# Workshop: Fitting a Nanobody to a RelE/ParE Family Toxin

The target is a type II toxin-antitoxin system RelE/ParE family toxin from Hyphomicrobiaceae, and the binder is a nanobody. Nothing here was measured: the structures and the binding effects are all computed predictions. Numbering runs sequentially along each chain as shown.

Target sequence: MMRRDFALHPVARQDLVDAWLLVYRNDGEERADKLTARIEAFIRSLPEFPFIGRVHDQRRPGLRTCGVPGLDTATIVFRVAEERVTVLRIGYLGRNVASHIPEEAEAP

Starting design: QVQLVESGGGLVRTGGSLRLSCAASGSIFSISNLKWYRQAPGLQREWIATIFILDATLYASSVEGRFTGSRENEETVYLYLNNLEPEDTAVYYCEVFDEEEDATYWGQGTQVTVSS

In its modelled pose, the starting design lies mainly against two helical stretches of the toxin, residues 13 to 21 and 29 to 44. Its CDR2 supplies the greasy centre. Phe52 packs on the target's Leu16, Trp20, Thr36 and Glu40, while Leu54 reaches Phe6, Leu8, Glu40, Ile43 and Arg44. Beside them, CDR1 brings Lys35 to the target's Glu29 and Asp33, and CDR3 lies near Lys34, Ala37 and Arg38. Each mutant below is compared with the incumbent, the best design so far.

## CDR3 and CDR1 along the charged helix

Problem: The replacement is E99R, in CDR3. The binder's Glu99 packs on the target's Ala37 and forms a salt bridge with Arg38. Would you kindly say whether the E99R mutant is a predicted gain or loss for binding?

Solution: Seemingly a gain, and a large one by prediction; E99R becomes the incumbent. Arg99 still packs on Ala37 but gives up the salt bridge. Elsewhere, the binder's Asn33 switches its hydrogen bond from Glu40 to Asp33, and Glu74 gains a salt bridge with Arg44, while Ser30 loses its backbone bond to Arg44. Perhaps the positive charge helps by offsetting the acidic residues crowding the binder's own CDR3.

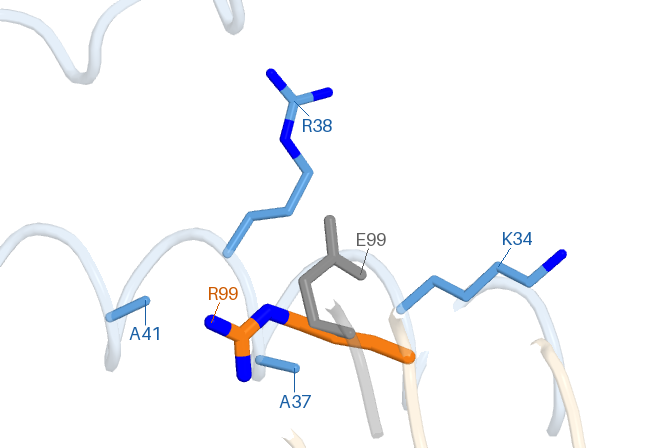
Close-up of E99R, with the old side chain gray, the new one orange and the target's Lys34, Ala37, Arg38 and Ala41 blue. These views use one predicted model apiece and draw its polar contacts as dashes; the text goes by what most predictions agree on, which may be fewer bonds.

Problem: The replacement is N33K, in CDR1. Asn33 hydrogen-bonds to the target's Asp33. Answer with up, down or flat: how does N33K affect predicted binding?

Solution: Down, and by a wide margin in the prediction, so the incumbent stays. The model finds no reliable placement for this mutant, leaving no new contacts to read. Charge alone does not explain the result, since lysine might be expected to suit Asp33; the longer side chain may simply not fit.

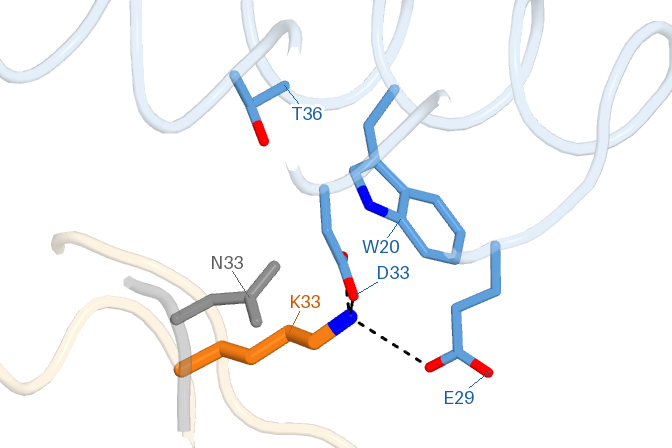
Close-up of N33K with the target's Trp20, Glu29, Asp33 and Thr36.

Problem: The replacement is F97L, in CDR3. Phe97 packs on the target's Lys34. So if F97L is introduced, does predicted binding go down?

Solution: No, it holds about steady, and the incumbent is kept. Leu97 leaves Lys34 and only grazes Glu30 and Asp33. The aromatic ring seems to contribute little here, perhaps because its neighbours are charged rather than greasy.

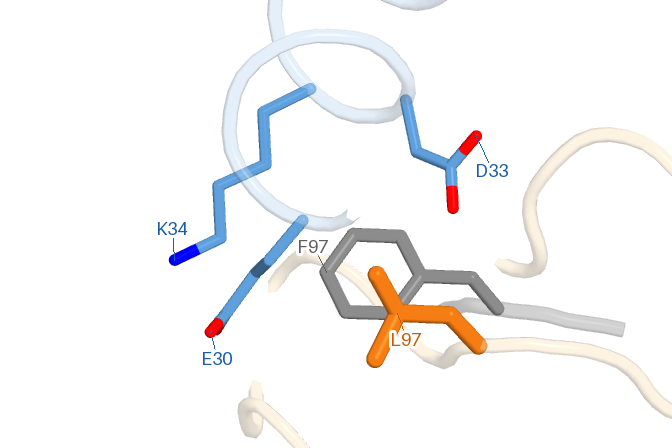
Close-up of F97L with the target's Glu30, Asp33 and Lys34.

## The CDR2 aromatic and the CDR1 lysine

Problem: The replacement is F52I, in CDR2. Phe52 packs on the target's Leu16, Trp20, Thr36 and Glu40. Does F52I reduce predicted binding to the target?

Solution: Yes, it reduces it greatly, according to the model, and the incumbent stands. No trustworthy pose emerges for Ile52. Isoleucine is greasy too, but it is smaller and has no aromatic ring, so it probably fills the space beside Trp20 less well.

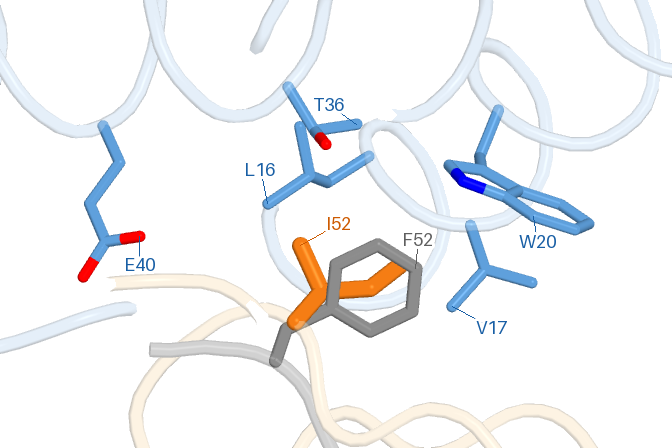
Close-up of F52I with the target's Leu16, Val17, Trp20, Thr36 and Glu40.

Problem: The replacement is K35N, in CDR1. Lys35 packs on the target's Glu29 and makes salt bridges with both Glu29 and Asp33. Is the K35N mutant a predicted gain or a loss, in your view?

Solution: Seemingly a loss, and a heavy one as computed; the incumbent is unchanged. The mutant's pose is too uncertain to list contacts. Asparagine carries no charge, so it cannot replace the salt bridges to two acidic residues, which is the likely reason.

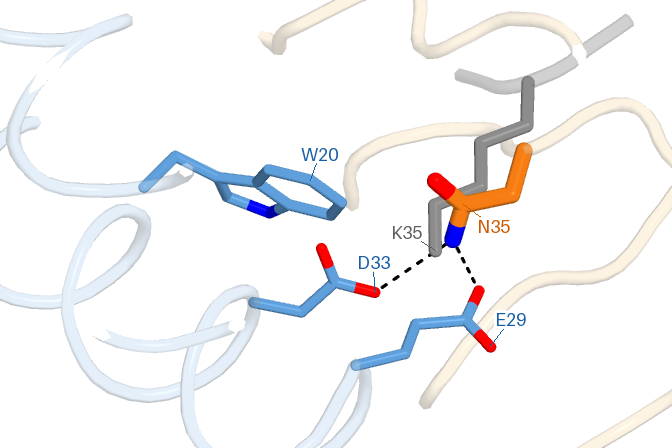
Close-up of K35N with the target's Trp20, Glu29 and Asp33.

## Along CDR2 and across to CDR3

Problem: The replacement is D55G, in CDR2. Asp55 makes only slight contact with the target's Arg13. Up, down or flat: how does D55G affect predicted binding?

Solution: Up, plainly, in the prediction, and D55G joins E99R in the incumbent. Gly55 has no lasting contact with the target, and nearby Ile53 stops packing on Arg44. The contacts do not explain this gain.

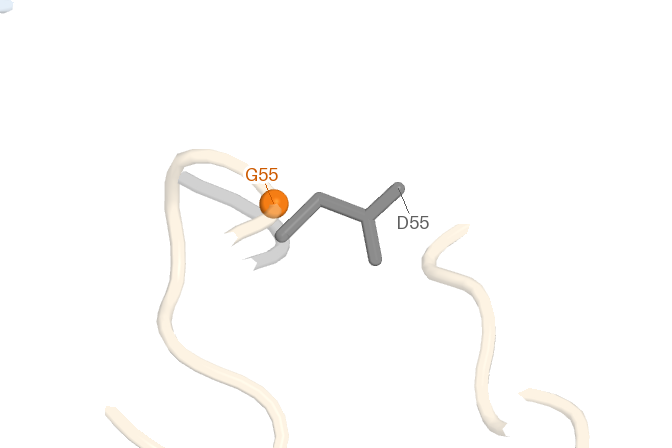
Close-up of D55G, with no target residue near enough to be drawn.

Problem: The replacements are I53V/T57I, both in CDR2. Ile53 packs on the target's Glu40 and forms a backbone hydrogen bond to it; Thr57 lightly touches Val17. So if I53V/T57I is introduced, does predicted binding go down?

Solution: Yes, it drops sharply in the model, and the incumbent remains. Neither new residue has a dependable position. Both changes are modest in size, and because they arrive together, the loss cannot be assigned to either.

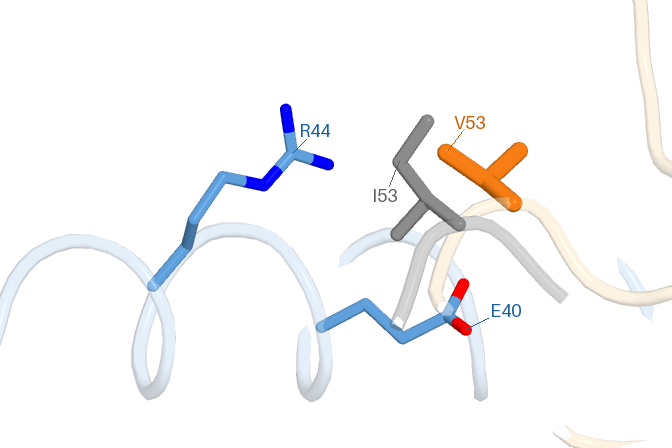
Close-up of I53V, from the I53V/T57I mutant, with the target's Glu40 and Arg44.

Problem: The replacements are T57F/D102L, one in CDR2 and one in CDR3. Thr57 lightly touches the target's Val17. Asp102 makes a salt bridge with Lys34 but also sits close to Glu30, a like charge. Does T57F/D102L reduce predicted binding?

Solution: Yes, it reduces it strongly, by prediction, and the incumbent holds its place. The interface is not modelled with confidence. Leucine cannot keep the salt bridge to Lys34, which may contribute, but the bulky Phe57 could matter as much; the pair does not separate them.

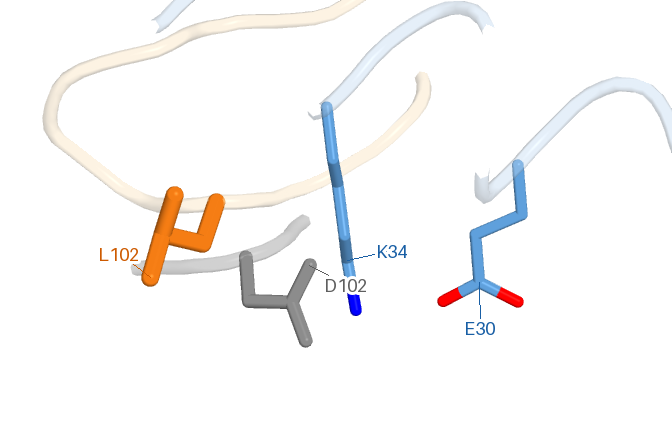
Close-up of D102L, from the T57F/D102L mutant, with the target's Glu30 and Lys34.

Problem: The replacement is A56P, in CDR2. Ala56 packs on the target's Arg13. Would you call the A56P mutant a predicted gain or a loss?

Solution: Seemingly a loss, and a large one on the computed ranking; the incumbent carries on. The model cannot settle the mutant against the toxin. Proline is bulkier and more rigid than alanine, so it may disturb the loop that also carries Phe52 and Leu54.

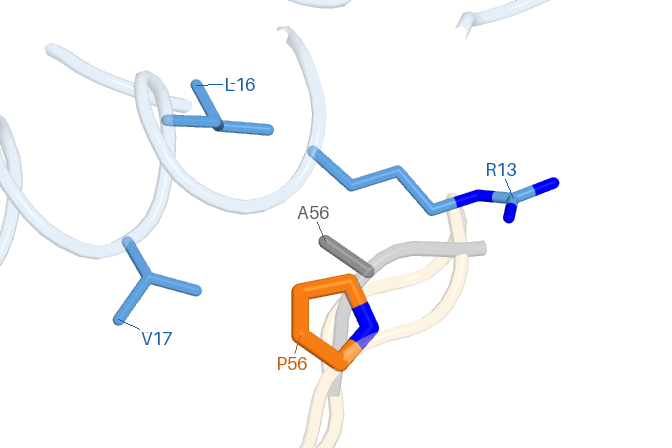
Close-up of A56P with the target's Arg13, Leu16 and Val17.

## CDR1 behind the contact surface, with CDR3

Problem: The replacement is L34I, in CDR1. Leu34 has no steady contact with the target. Up, down or flat: what does L34I do to predicted binding?

Solution: Up, by a clear step in the prediction, and L34I is carried forward. Ile34 does not touch the target either, but its surroundings shift. Ser30 regains its backbone hydrogen bond to Arg44, Phe52 packs on Val17, and Ile53 packs on Ala37. In exchange, Ser32 leaves Ala37, Phe52 leaves Glu40, and Glu74 loses its salt bridge with Arg44. Any benefit is presumably indirect, through the binder's own packing.

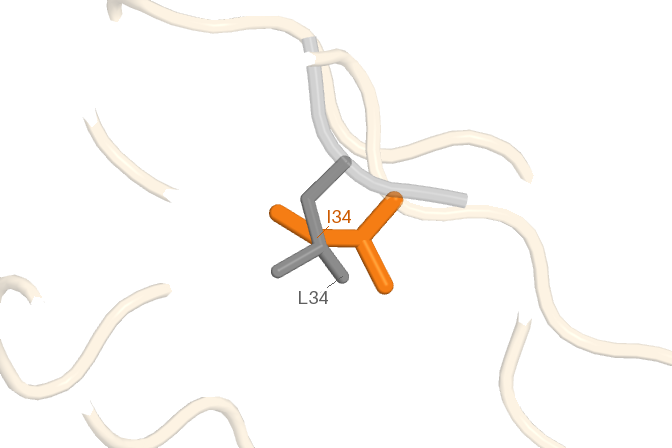
Close-up of L34I, with no target residue near enough to be drawn.

Problem: The replacements are S30G/F97H, in CDR1 and CDR3. Ser30 makes a backbone hydrogen bond to the target's Arg44, while Phe97 now has no steady target contact. So if S30G/F97H is introduced, does predicted binding go down?

Solution: No, it goes up, plainly so in the model, and both replacements enter the incumbent. Gly30 keeps the backbone bond to Arg44, as a residue without a side chain can, and His97 remains free of steady contact. The contacts do not account for the gain, nor show which replacement brings it.

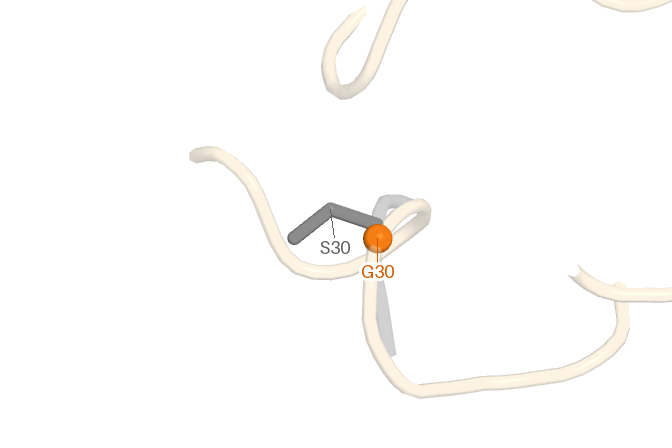
Close-up of S30G, from the S30G/F97H mutant, with no target residue near enough to be drawn.

## The middle of CDR2

Problem: The replacement is I53K. Ile53 packs on the target's Ala37 and makes a backbone hydrogen bond to Glu40. Does I53K reduce predicted binding?

Solution: No, binding holds about level in the prediction, and the incumbent stays. Lys53 keeps the backbone bond but gives up Ala37, and Phe52 no longer packs on Leu16 or Val17. Lysine's positive charge near Glu40 may compensate for the lost greasy contact.

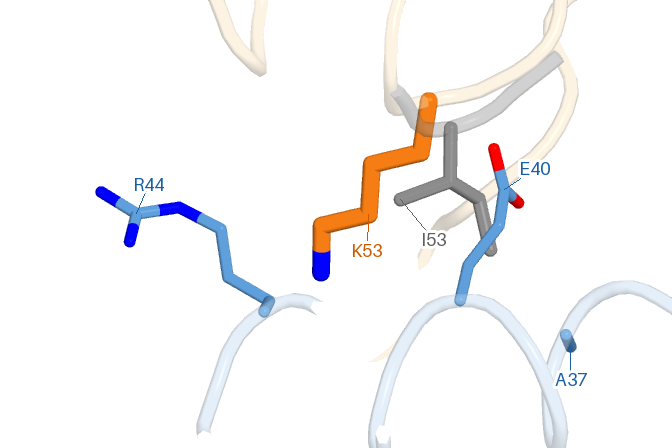
Close-up of I53K with the target's Ala37, Glu40 and Arg44.

Problem: The replacement is I53P, starting from the same Ile53 contacts with Ala37 and Glu40. Is the I53P mutant a predicted gain or a loss, would you say?

Solution: Seemingly a loss, a plain one in the computed ranking, and the incumbent is retained. Pro53 packs on Glu40 but loses the backbone bond and Ala37. Phe52 again leaves Leu16 and Val17, and Lys35 loses its salt bridge with Asp33. Since Lys53 holds steady with the backbone bond intact, losing that bond is a likely part of the cost.

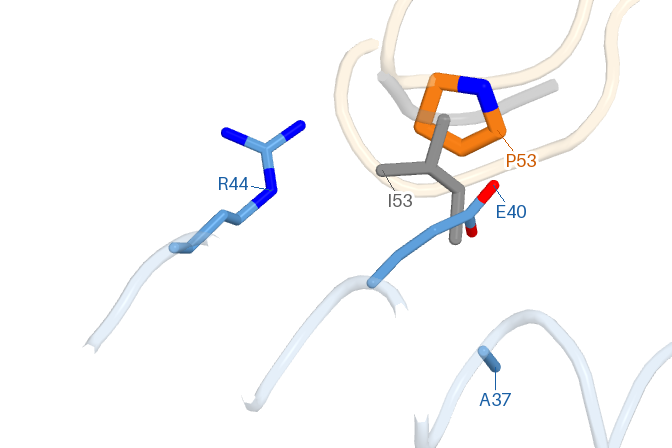
Close-up of I53P with the target's Ala37, Glu40 and Arg44.

Problem: The replacement is L54N. Leu54 packs on the target's Phe6, Glu40, Ile43 and Arg44, and makes a backbone hydrogen bond to Glu40. Up, down or flat: how does L54N affect predicted binding?

Solution: Down, steeply, as modelled, with no change of incumbent. No firm pose is available for Asn54. A polar side chain is probably a poor match for the greasy surface of Phe6 and Ile43.

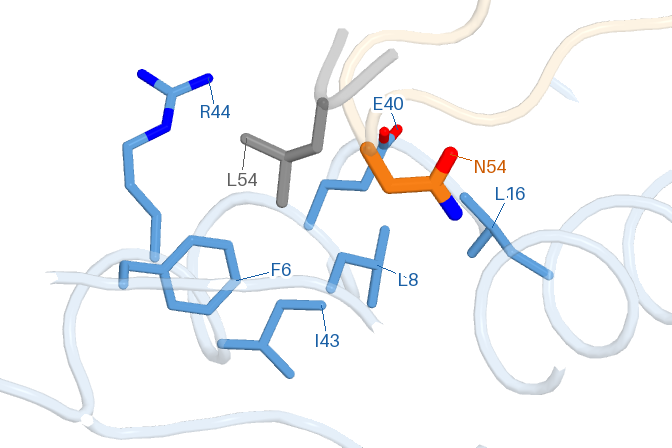
Close-up of L54N, laid onto the earlier design's pose, with the target's Phe6, Leu8, Leu16, Glu40, Ile43 and Arg44.

Problem: The replacement is L54P, at the same leucine with the same contacts. So if L54P is introduced, does predicted binding go down?

Solution: Yes, it drops severely in the prediction, and the incumbent stays put. Again the model offers no convincing placement. Proline is nonpolar, but smaller and more rigid than leucine, so it likely fills this site less well.

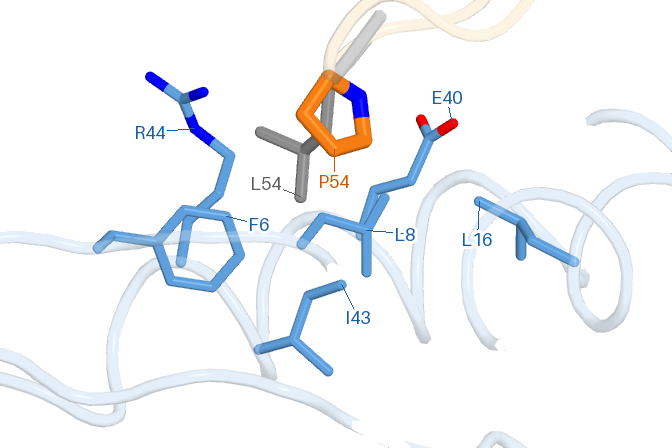
Close-up of L54P with the target's Phe6, Leu8, Leu16, Glu40, Ile43 and Arg44.

Problem: The replacement is F52Y. Phe52 packs on the target's Leu16, Val17, Trp20 and Thr36. Does F52Y reduce predicted binding?

Solution: Yes, it reduces it by a large amount, on the model's account, and the incumbent is untouched. Tyr52 has no well-defined pose. Tyrosine keeps the aromatic ring, so the added polar hydroxyl is the probable problem in such greasy surroundings.

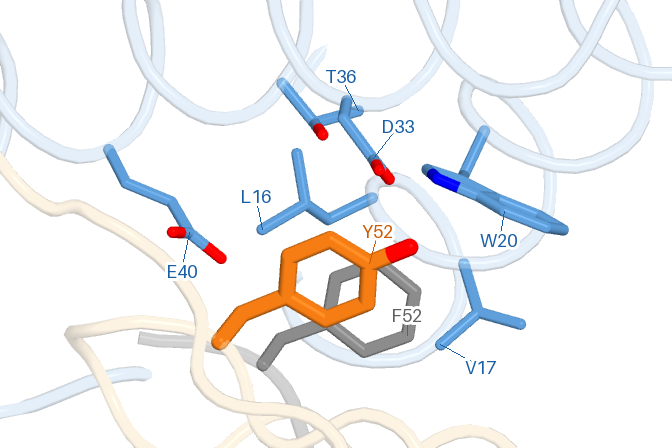
Close-up of F52Y with the target's Leu16, Val17, Trp20, Asp33, Thr36 and Glu40.

## What this target wants from a binder

The overall best design carries S30G, L34I, D55G, F97H and E99R, and is predicted to bind far better than the start.

Final design: QVQLVESGGGLVRTGGSLRLSCAASGSIFGISNIKWYRQAPGLQREWIATIFILGATLYASSVEGRFTGSRENEETVYLYLNNLEPEDTAVYYCEVHDREEDATYWGQGTQVTVSS

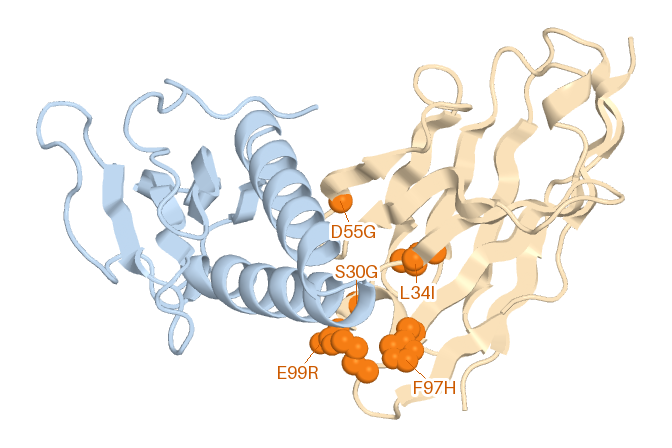
The whole final complex, with the target pale blue, the binder pale orange and the side chains that differ from the start shown as orange spheres.

The predictions favor a greasy CDR2 core. Position 52 wants phenylalanine against Leu16, Val17, Trp20 and Thr36: both a smaller aliphatic residue and a more polar aromatic one fare far worse. Position 54 wants leucine against Phe6 and Ile43, and neither asparagine nor proline serves. Position 53 is more tolerant, accepting lysine about as well as isoleucine, but proline costs the backbone bond to Glu40. Position 56 favors small alanine over proline.

In CDR1, position 35 calls for a positive charge facing Glu29 and Asp33, and position 33 favors asparagine over lysine. Isoleucine at position 34 helps without touching the target, a reminder that residues behind the interface count too.

Around the edge, arginine at 99 and glycine at 55 are each favored, though the contacts explain neither fully. Position 97 does not need an aromatic ring, as leucine does about as well as phenylalanine there; histidine's own share is unknown because it came with S30G. The evidence at 57 and 102 is also tied up in pairs, so keeping threonine and aspartate is the cautious choice. Above all, the predictions advise against prolines in the middle of CDR2, polar groups in its greasy core, and loss of the charge at Lys35.